This site on chorismate mutase from Calorimonas adulescens posed a problem of charge and shape. Its largely helical surface is crowded with carboxylates, with a few basic and nonpolar side chains among them, so a binder has to fit closely while compensating charged groups for the water they lose.

Target sequence: MGDERMVRGIRGATTCENTAASIEEAVMELTSAMMEENDVAPEDVACIIYSVTSDIDAVFPASCARKLGLNNVALLDVQEMAKPGDLHHCIRALMLVNTDKRQDEMRFVYLREAEALRPDKVGK

Starting minibinder, 90 residues: SEEKIEKLQKAIDKLKYLVENNKFLSEENKAILRALIRFFERALKKMKEDGGKRDFRPQVRAQQYAVKFFPNPGLEEVTAALKEALEVLQ

Co-folded model of the target and the binder:
Amino acid sequence: MGDERMVRGIRGATTCENTAASIEEAVMELTSAMMEENDVAPEDVACIIYSVTSDIDAVFPASCARKLGLNNVALLDVQEMAKPGDLHHCIRALMLVNTDKRQDEMRFVYLREAEALRPDKVGK
Amino acid sequence: SEEKIEKLQKAIDKLKYLVENNKFLSEENKAILRALIRFFERALKKMKEDGGKRDFRPQVRAQQYAVKFFPNPGLEEVTAALKEALEVLQ
Repeated sequence: MGDERMVRGIRGATTCENTAASIEEAVMELTSAMMEENDVAPEDVACIIYSVTSDIDAVFPASCARKLGLNNVALLDVQEMAKPGDLHHCIRALMLVNTDKRQDEMRFVYLREAEALRPDKVGK
Repeated sequence: SEEKIEKLQKAIDKLKYLVENNKFLSEENKAILRALIRFFERALKKMKEDGGKRDFRPQVRAQQYAVKFFPNPGLEEVTAALKEALEVLQ
């Protein structure tokens, strides 16, 4: 009752070039923005799953995210479903957090060319 | 406050100069530093919008960890400017 913290999901996406430096910059930017927009401290992050499109393979996104003090956080990198017509050079993130905020208060983060993936732009 | 906004802006300007001109930064260092600069730019924008009411200390804890990836020697100016920016947000 007095401990009303719940697990909530935060979605994010960005784009980058397929180089280690570009992926690192993009992942750190996206991950920090997802935490910032939702008032999430590193200790509140339960896990993050990063997916990459087939044209991104220069470095693991998870290794980039650890530079934000997420060394105790479960991180997983996966291949994104290869749907024809999907955005290229895309890194998506699903962050699970412990928070007292409601599901409808979660702020999803879409950066760079991944703004095309916003729910209000892909239809309902 | 206006004083904090001015301090953060100055630190951001110094970091932007250093990312392009410090000869000891590796490409990985530059990528990390650019991501940090974007964080500070987002924080500066929020400070201007809300008069400095937003508490950035949780995000500072995350970003402070990244400072460890700028080892001496040759990067003293970078670490000093990063600490200045982070101090404004604490």

Nothing here was measured; the structures and the effects on binding are all computed predictions. The binder met the target mainly through its second and third helices, and every substitution below was made in the binder.

## Trial 1

Ala31Tyr + Arg42Asn + Tyr65His altered both helices. Ala31 lay against target Ala21, Glu24 and Glu25, Arg42 paired with target Glu36, and Tyr65 covered target Lys67 to Gly69. The combination greatly weakened predicted binding. No reliable complex emerged, so the cause could not be localized.

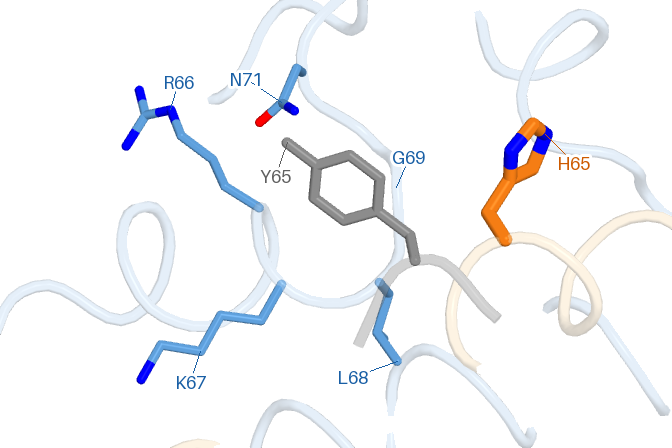
Tyr65His near target Lys67, Leu68, Gly69 and Asn71, with the old side chain gray, the new one orange and target residues blue. These views use one predicted model apiece and draw its polar contacts as dashes; the text goes by what most predictions agree on, which may be fewer bonds.

## Trial 2

Ala31Arg + Phe69Glu put charges in place of the alanine facing target Glu24 and Glu25 and the ring resting on target Lys67. Introduced into the starting design, they severely impaired modelled binding. The placement became uncertain; perhaps arginine lacked room despite its complementary charge, or the ring was missed.

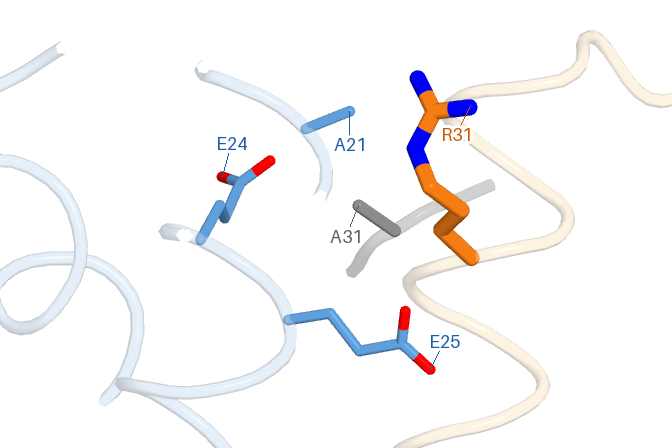
Ala31Arg beside target Ala21, Glu24 and Glu25.

## Trial 3

In Glu28Asp + Arg61Gly + Ala62Ile, the outgoing residues respectively paired with target Lys67, paired with target Glu43, and sat against target Pro42 and Leu68. The set appeared highly detrimental to predicted binding. Without a dependable pose, lost ion pairs, a loosened helix and crowding all remained possible causes.

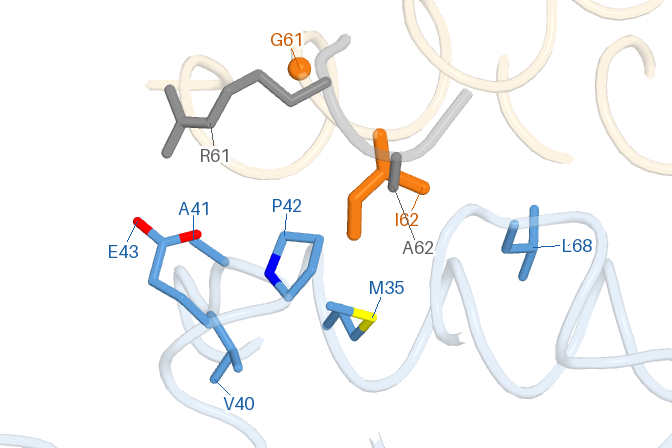
Ala62Ile and Arg61Gly near target Pro42, Glu43 and Leu68.

## Trial 4

Pro71Asp changed a loop residue with no persistent target contact. It seemed favorable to computed binding and became the current lead. Aspartate made no lasting contact either, and binder Ala66 lost its backbone hydrogen bond to target Lys67, so the contacts did not explain the gain.

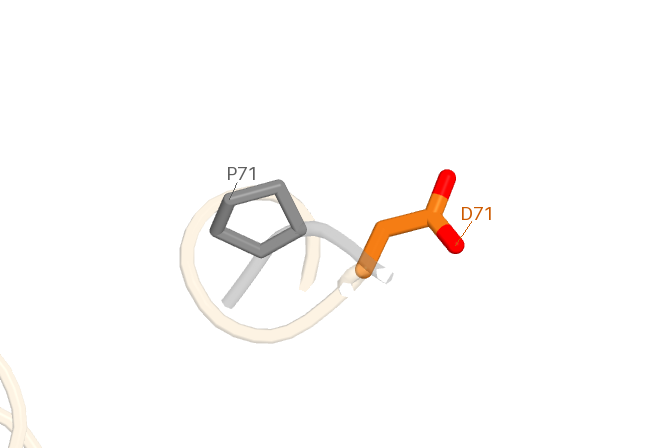
Pro71Asp, with no target residue near enough to draw.

## Trial 5

Glu28Arg reversed a charge that paired with target Lys67 but lay close to target Glu24. It left predicted binding essentially unchanged and was not kept. Arginine paired with Glu24 and touched target Ala20 and Ala21, but now faced the like charge of Lys67, probably trading one repulsion for another.

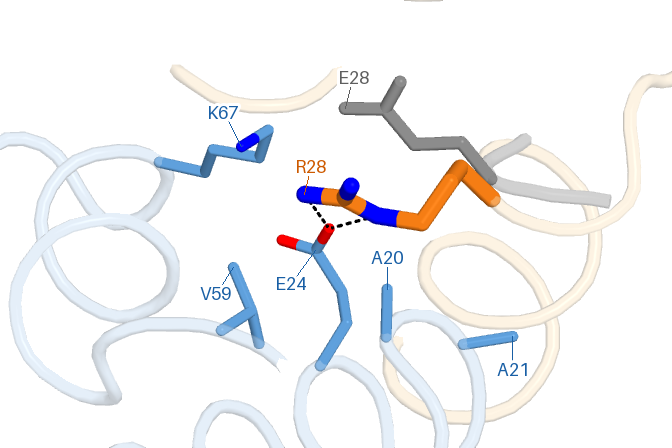
Glu28Arg among target Ala20, Ala21, Glu24 and Lys67.

## Trial 6

Glu27Tyr + Ala35Tyr enlarged residues that grazed target Ala21 and rested on target Met28, respectively. In the current lead, the pair impaired modelled binding. Tyr27 leaned on Ala21 and Tyr35 hydrogen-bonded to target Ser32, but binder Ala31 and Arg38 lost packing against target glutamates. The added bulk may have displaced the second helix.

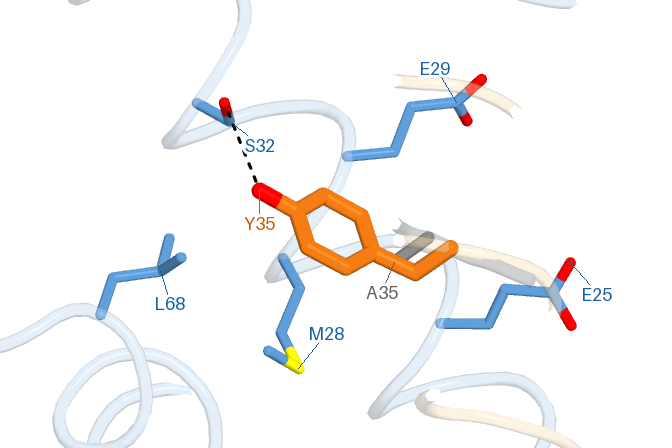
Ala35Tyr near target Met28, Glu29, Ser32 and Leu68.

## Trial 7

Ala62Ser added a hydroxyl to a third-helix residue touching target Pro42. It appeared beneficial to predicted binding and was carried forward. Serine kept that contact and hydrogen-bonded to the backbone of target Leu68, a likely source of the gain at little cost in volume.

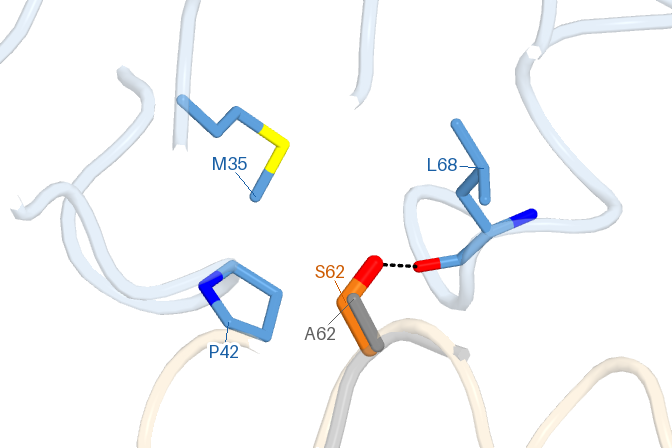
Ala62Ser beside target Met35, Pro42 and Leu68.

## Trial 8

Val19Leu + Ser62Ala + Tyr65Glu changed a noncontacting first-helix residue, removed the new hydroxyl, and replaced the tyrosine over target Lys67 to Gly69. Together they seemed inconsequential for computed binding, and the current lead stood. Hydrogen bonds to target Leu68 and Asn71 disappeared, possibly offset by a new salt bridge from binder Arg34 to target Glu25.

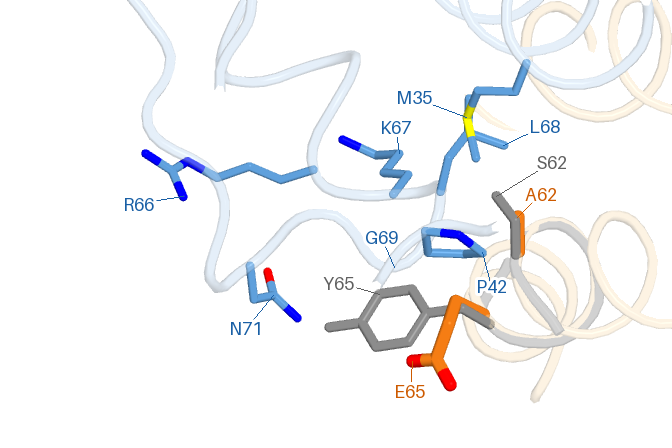
Ser62Ala and Tyr65Glu near target Pro42, Lys67, Leu68 and Asn71.

## Trial 9

Arg42Ala truncated a second-helix side chain that engaged target Ser32, Ala33 and Glu36. It weakened predicted binding. Alanine made no sustained contact, and although binder Arg54 took up a salt bridge to Glu36, this apparently did not replace what Arg42 had supplied.

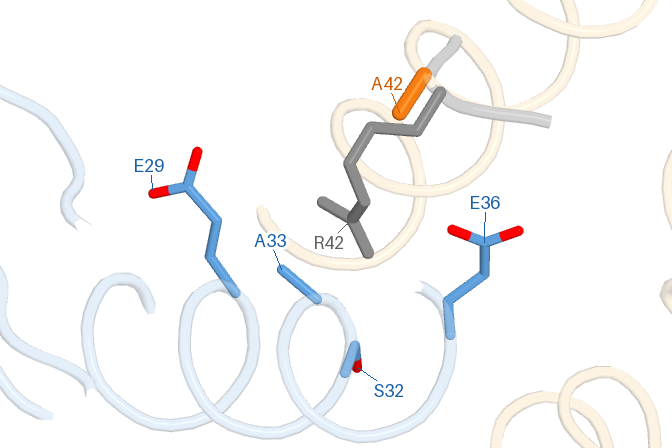
Arg42Ala opposite target Ser32, Ala33 and Glu36.

## Trial 10

Phe56Trp + Tyr65Val exchanged third-helix aromatics, the first on target Glu36 and the second over target Lys67 to Gly69. Introduced together, they improved modelled binding and were retained. Trp56 stayed on Glu36, Val65 kept Lys67 and Gly69, and binder Gln59 gained target Met35. Either substitution could have been responsible, but tyrosine's hydrogen bond to target Asn71 looked dispensable.

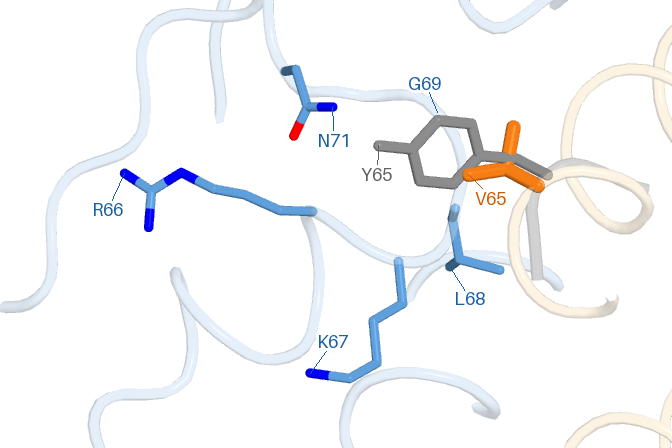
Tyr65Val near target Lys67, Leu68, Gly69 and Asn71.

## Trial 11

Glu28Tyr + Lys46Asn replaced the salt-bridge partners of target Lys67 and Glu37. The pair appeared strongly detrimental to predicted binding. No convincing pose remained, perhaps because the second helix lost charge pairing at both ends.

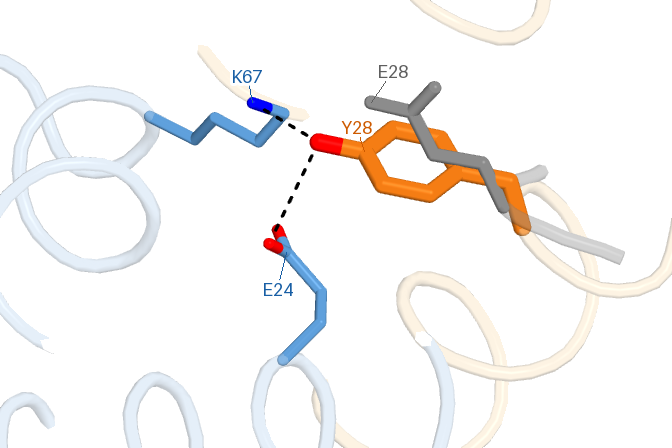
Glu28Tyr beside target Glu24 and Lys67.

## Trial 12

Ala31Leu + Pro58Lys lengthened the alanine against target Ala21 and Glu25 and replaced the proline on target Ala41. In the current lead, this seemed very unfavorable to computed binding. Leu31 reached target Glu24 and Lys58 paired with target Asp39, yet binder Ile32, Arg34 and Arg38 all lost some packing. Leucine may have wedged the helices apart, though its effect was not isolated.

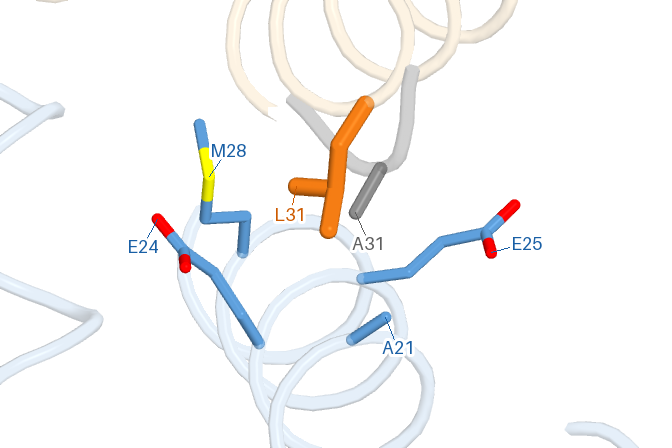
Ala31Leu among target Ala21, Glu24, Glu25 and Met28.

## Trial 13

Arg54Met + Pro58Met + Gln59Asp reworked a patch that paired with target Asp39, touched target Ala41, and hydrogen-bonded to the target backbone at Glu36 and Val40. It sharply weakened predicted binding. The pose was unresolved, but removing a cation and adding a carboxylate plausibly clashed with this acidic surface.

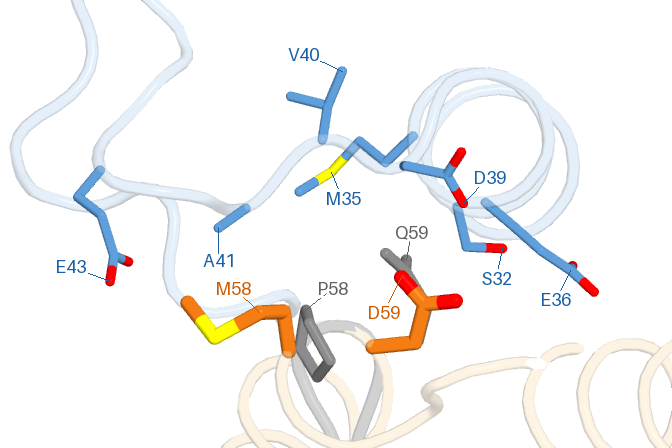
Gln59Asp and Pro58Met near target Glu36, Asp39, Val40 and Ala41.

## Trial 14

Phe39Tyr added a hydroxyl to a second-helix ring that only brushed target Glu36. Introduced alone, it severely impaired modelled binding. Tyrosine settled against Glu36, but binder Gln59 lost its hold on target Met35 and Val40, and binder Ile32 left target Lys67. Accommodating the hydroxyl probably shifted the interface.

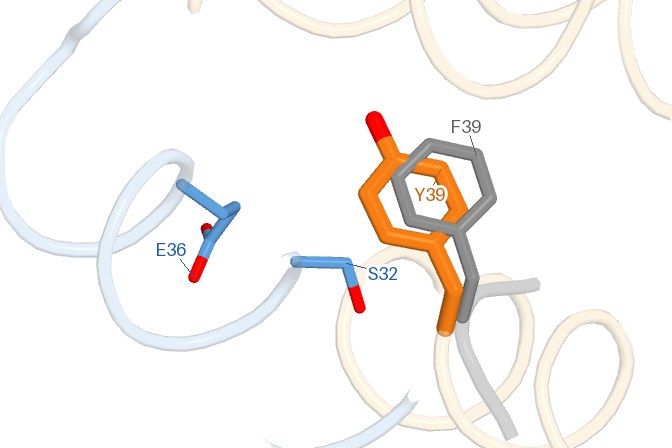
Phe39Tyr beside target Ser32 and Glu36.

## Trial 15

Leu36Ile + Arg54Lys + Phe69Tyr changed a noncontacting residue, the loop partner of target Glu36 and Asp39, and the ring on target Lys67. The set appeared beneficial to predicted binding and became the current lead. Lys54 preserved the backbone hydrogen bond and salt bridge, and Tyr69 stayed on Lys67. Links to target Ser32 and Glu37 were lost elsewhere, leaving the gain unexplained by contacts.

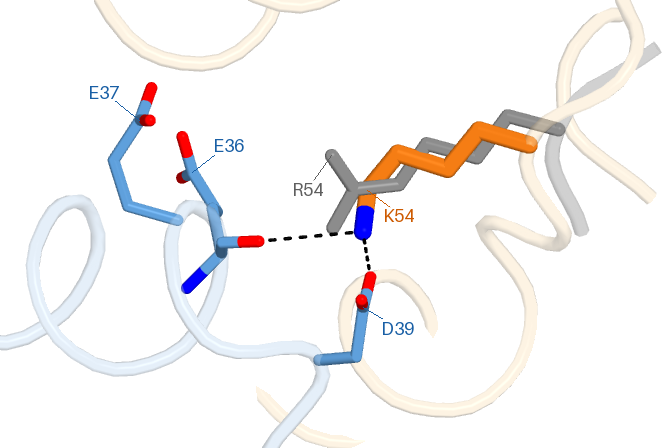
Arg54Lys near target Glu36, Glu37 and Asp39.

## Trial 16

Arg34Ser + Arg61Gln removed arginines that lay against target Glu25 and paired with target Glu43. This seemed unfavorable to computed binding. Ser34 still touched Glu25, but Gln61 scarcely reached Glu43; losing positive charge near these acids was the likely cost.

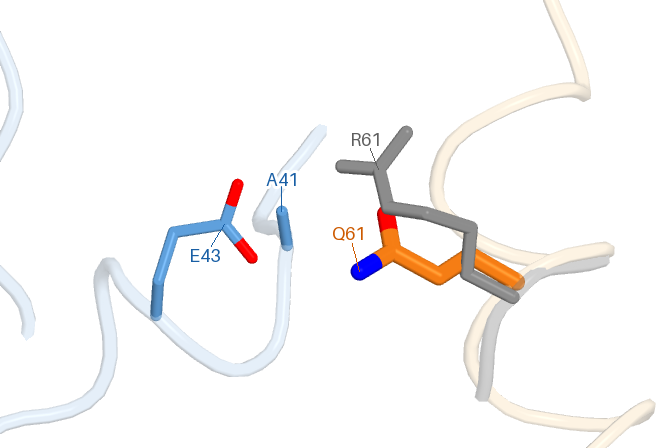
Arg61Gln beside target Ala41 and Glu43.

## Trial 17

Glu28Lys + Ala31Arg + Arg38Ala redistributed charge along the second helix. Glu28 had paired with target Lys67, Ala31 touched target Ala21, and Arg38 bridged target Glu25 and Glu29. The combination greatly weakened predicted binding. No trustworthy pose was found, so crowding at position 31 and the loss of Arg38 remained only suspects.

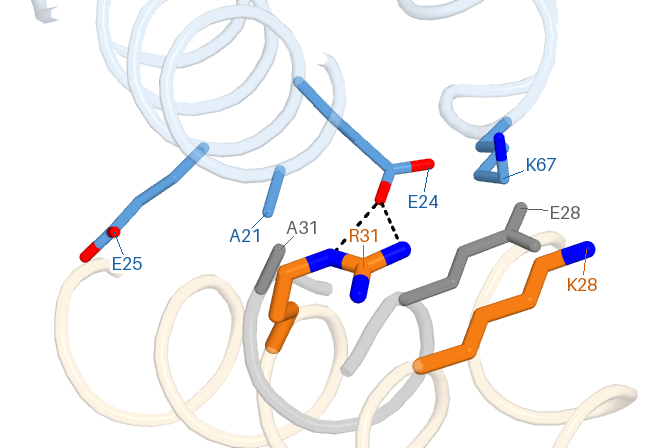
Ala31Arg and Glu28Lys near target Ala21, Glu24, Glu25 and Lys67.

## The resulting design

The best design came from trial 15 and was predicted to bind far better than the start. It carried Leu36Ile + Arg54Lys + Phe56Trp + Ala62Ser + Tyr65Val + Phe69Tyr + Pro71Asp.

Final sequence: SEEKIEKLQKAIDKLKYLVENNKFLSEENKAILRAIIRFFERALKKMKEDGGKKDWRPQVRSQQVAVKYFDNPGLEEVTAALKEALEVLQ

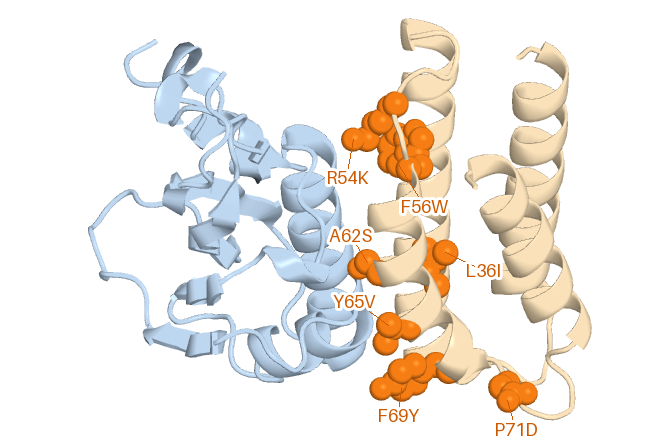
The final complex, with the target pale blue, the binder pale orange and the substituted side chains as orange spheres.

The predictions favored binder cations facing the target's acids: Arg38 at Glu25 and Glu29, Arg42 at Glu36, lysine or arginine at position 54 beside Asp39, and Arg61 at Glu43. Of these, only Arg42 was tested alone. Reversing the charge at binder position 28, between a target acid and base, brought no advantage.

They also favored small residues where the chains came close: alanine at binder positions 31 and 35, and serine at 62 to reach the target backbone. Binder Ile32 packed against target Met28, and binder Gln59 hydrogen-bonded to the backbone of target Val40. Aromatics at binder positions 56 and 69 and valine at 65 completed the packing, while Asp71 helped without any evident contact.

The changes to avoid, by these predictions, were a hydroxyl on binder Phe39 and, on evidence from combined substitutions only, bulk at 31 or 35 and a more acidic patch from 54 to 59. New contacts from a larger side chain were a poor bargain when its neighbors lost theirs.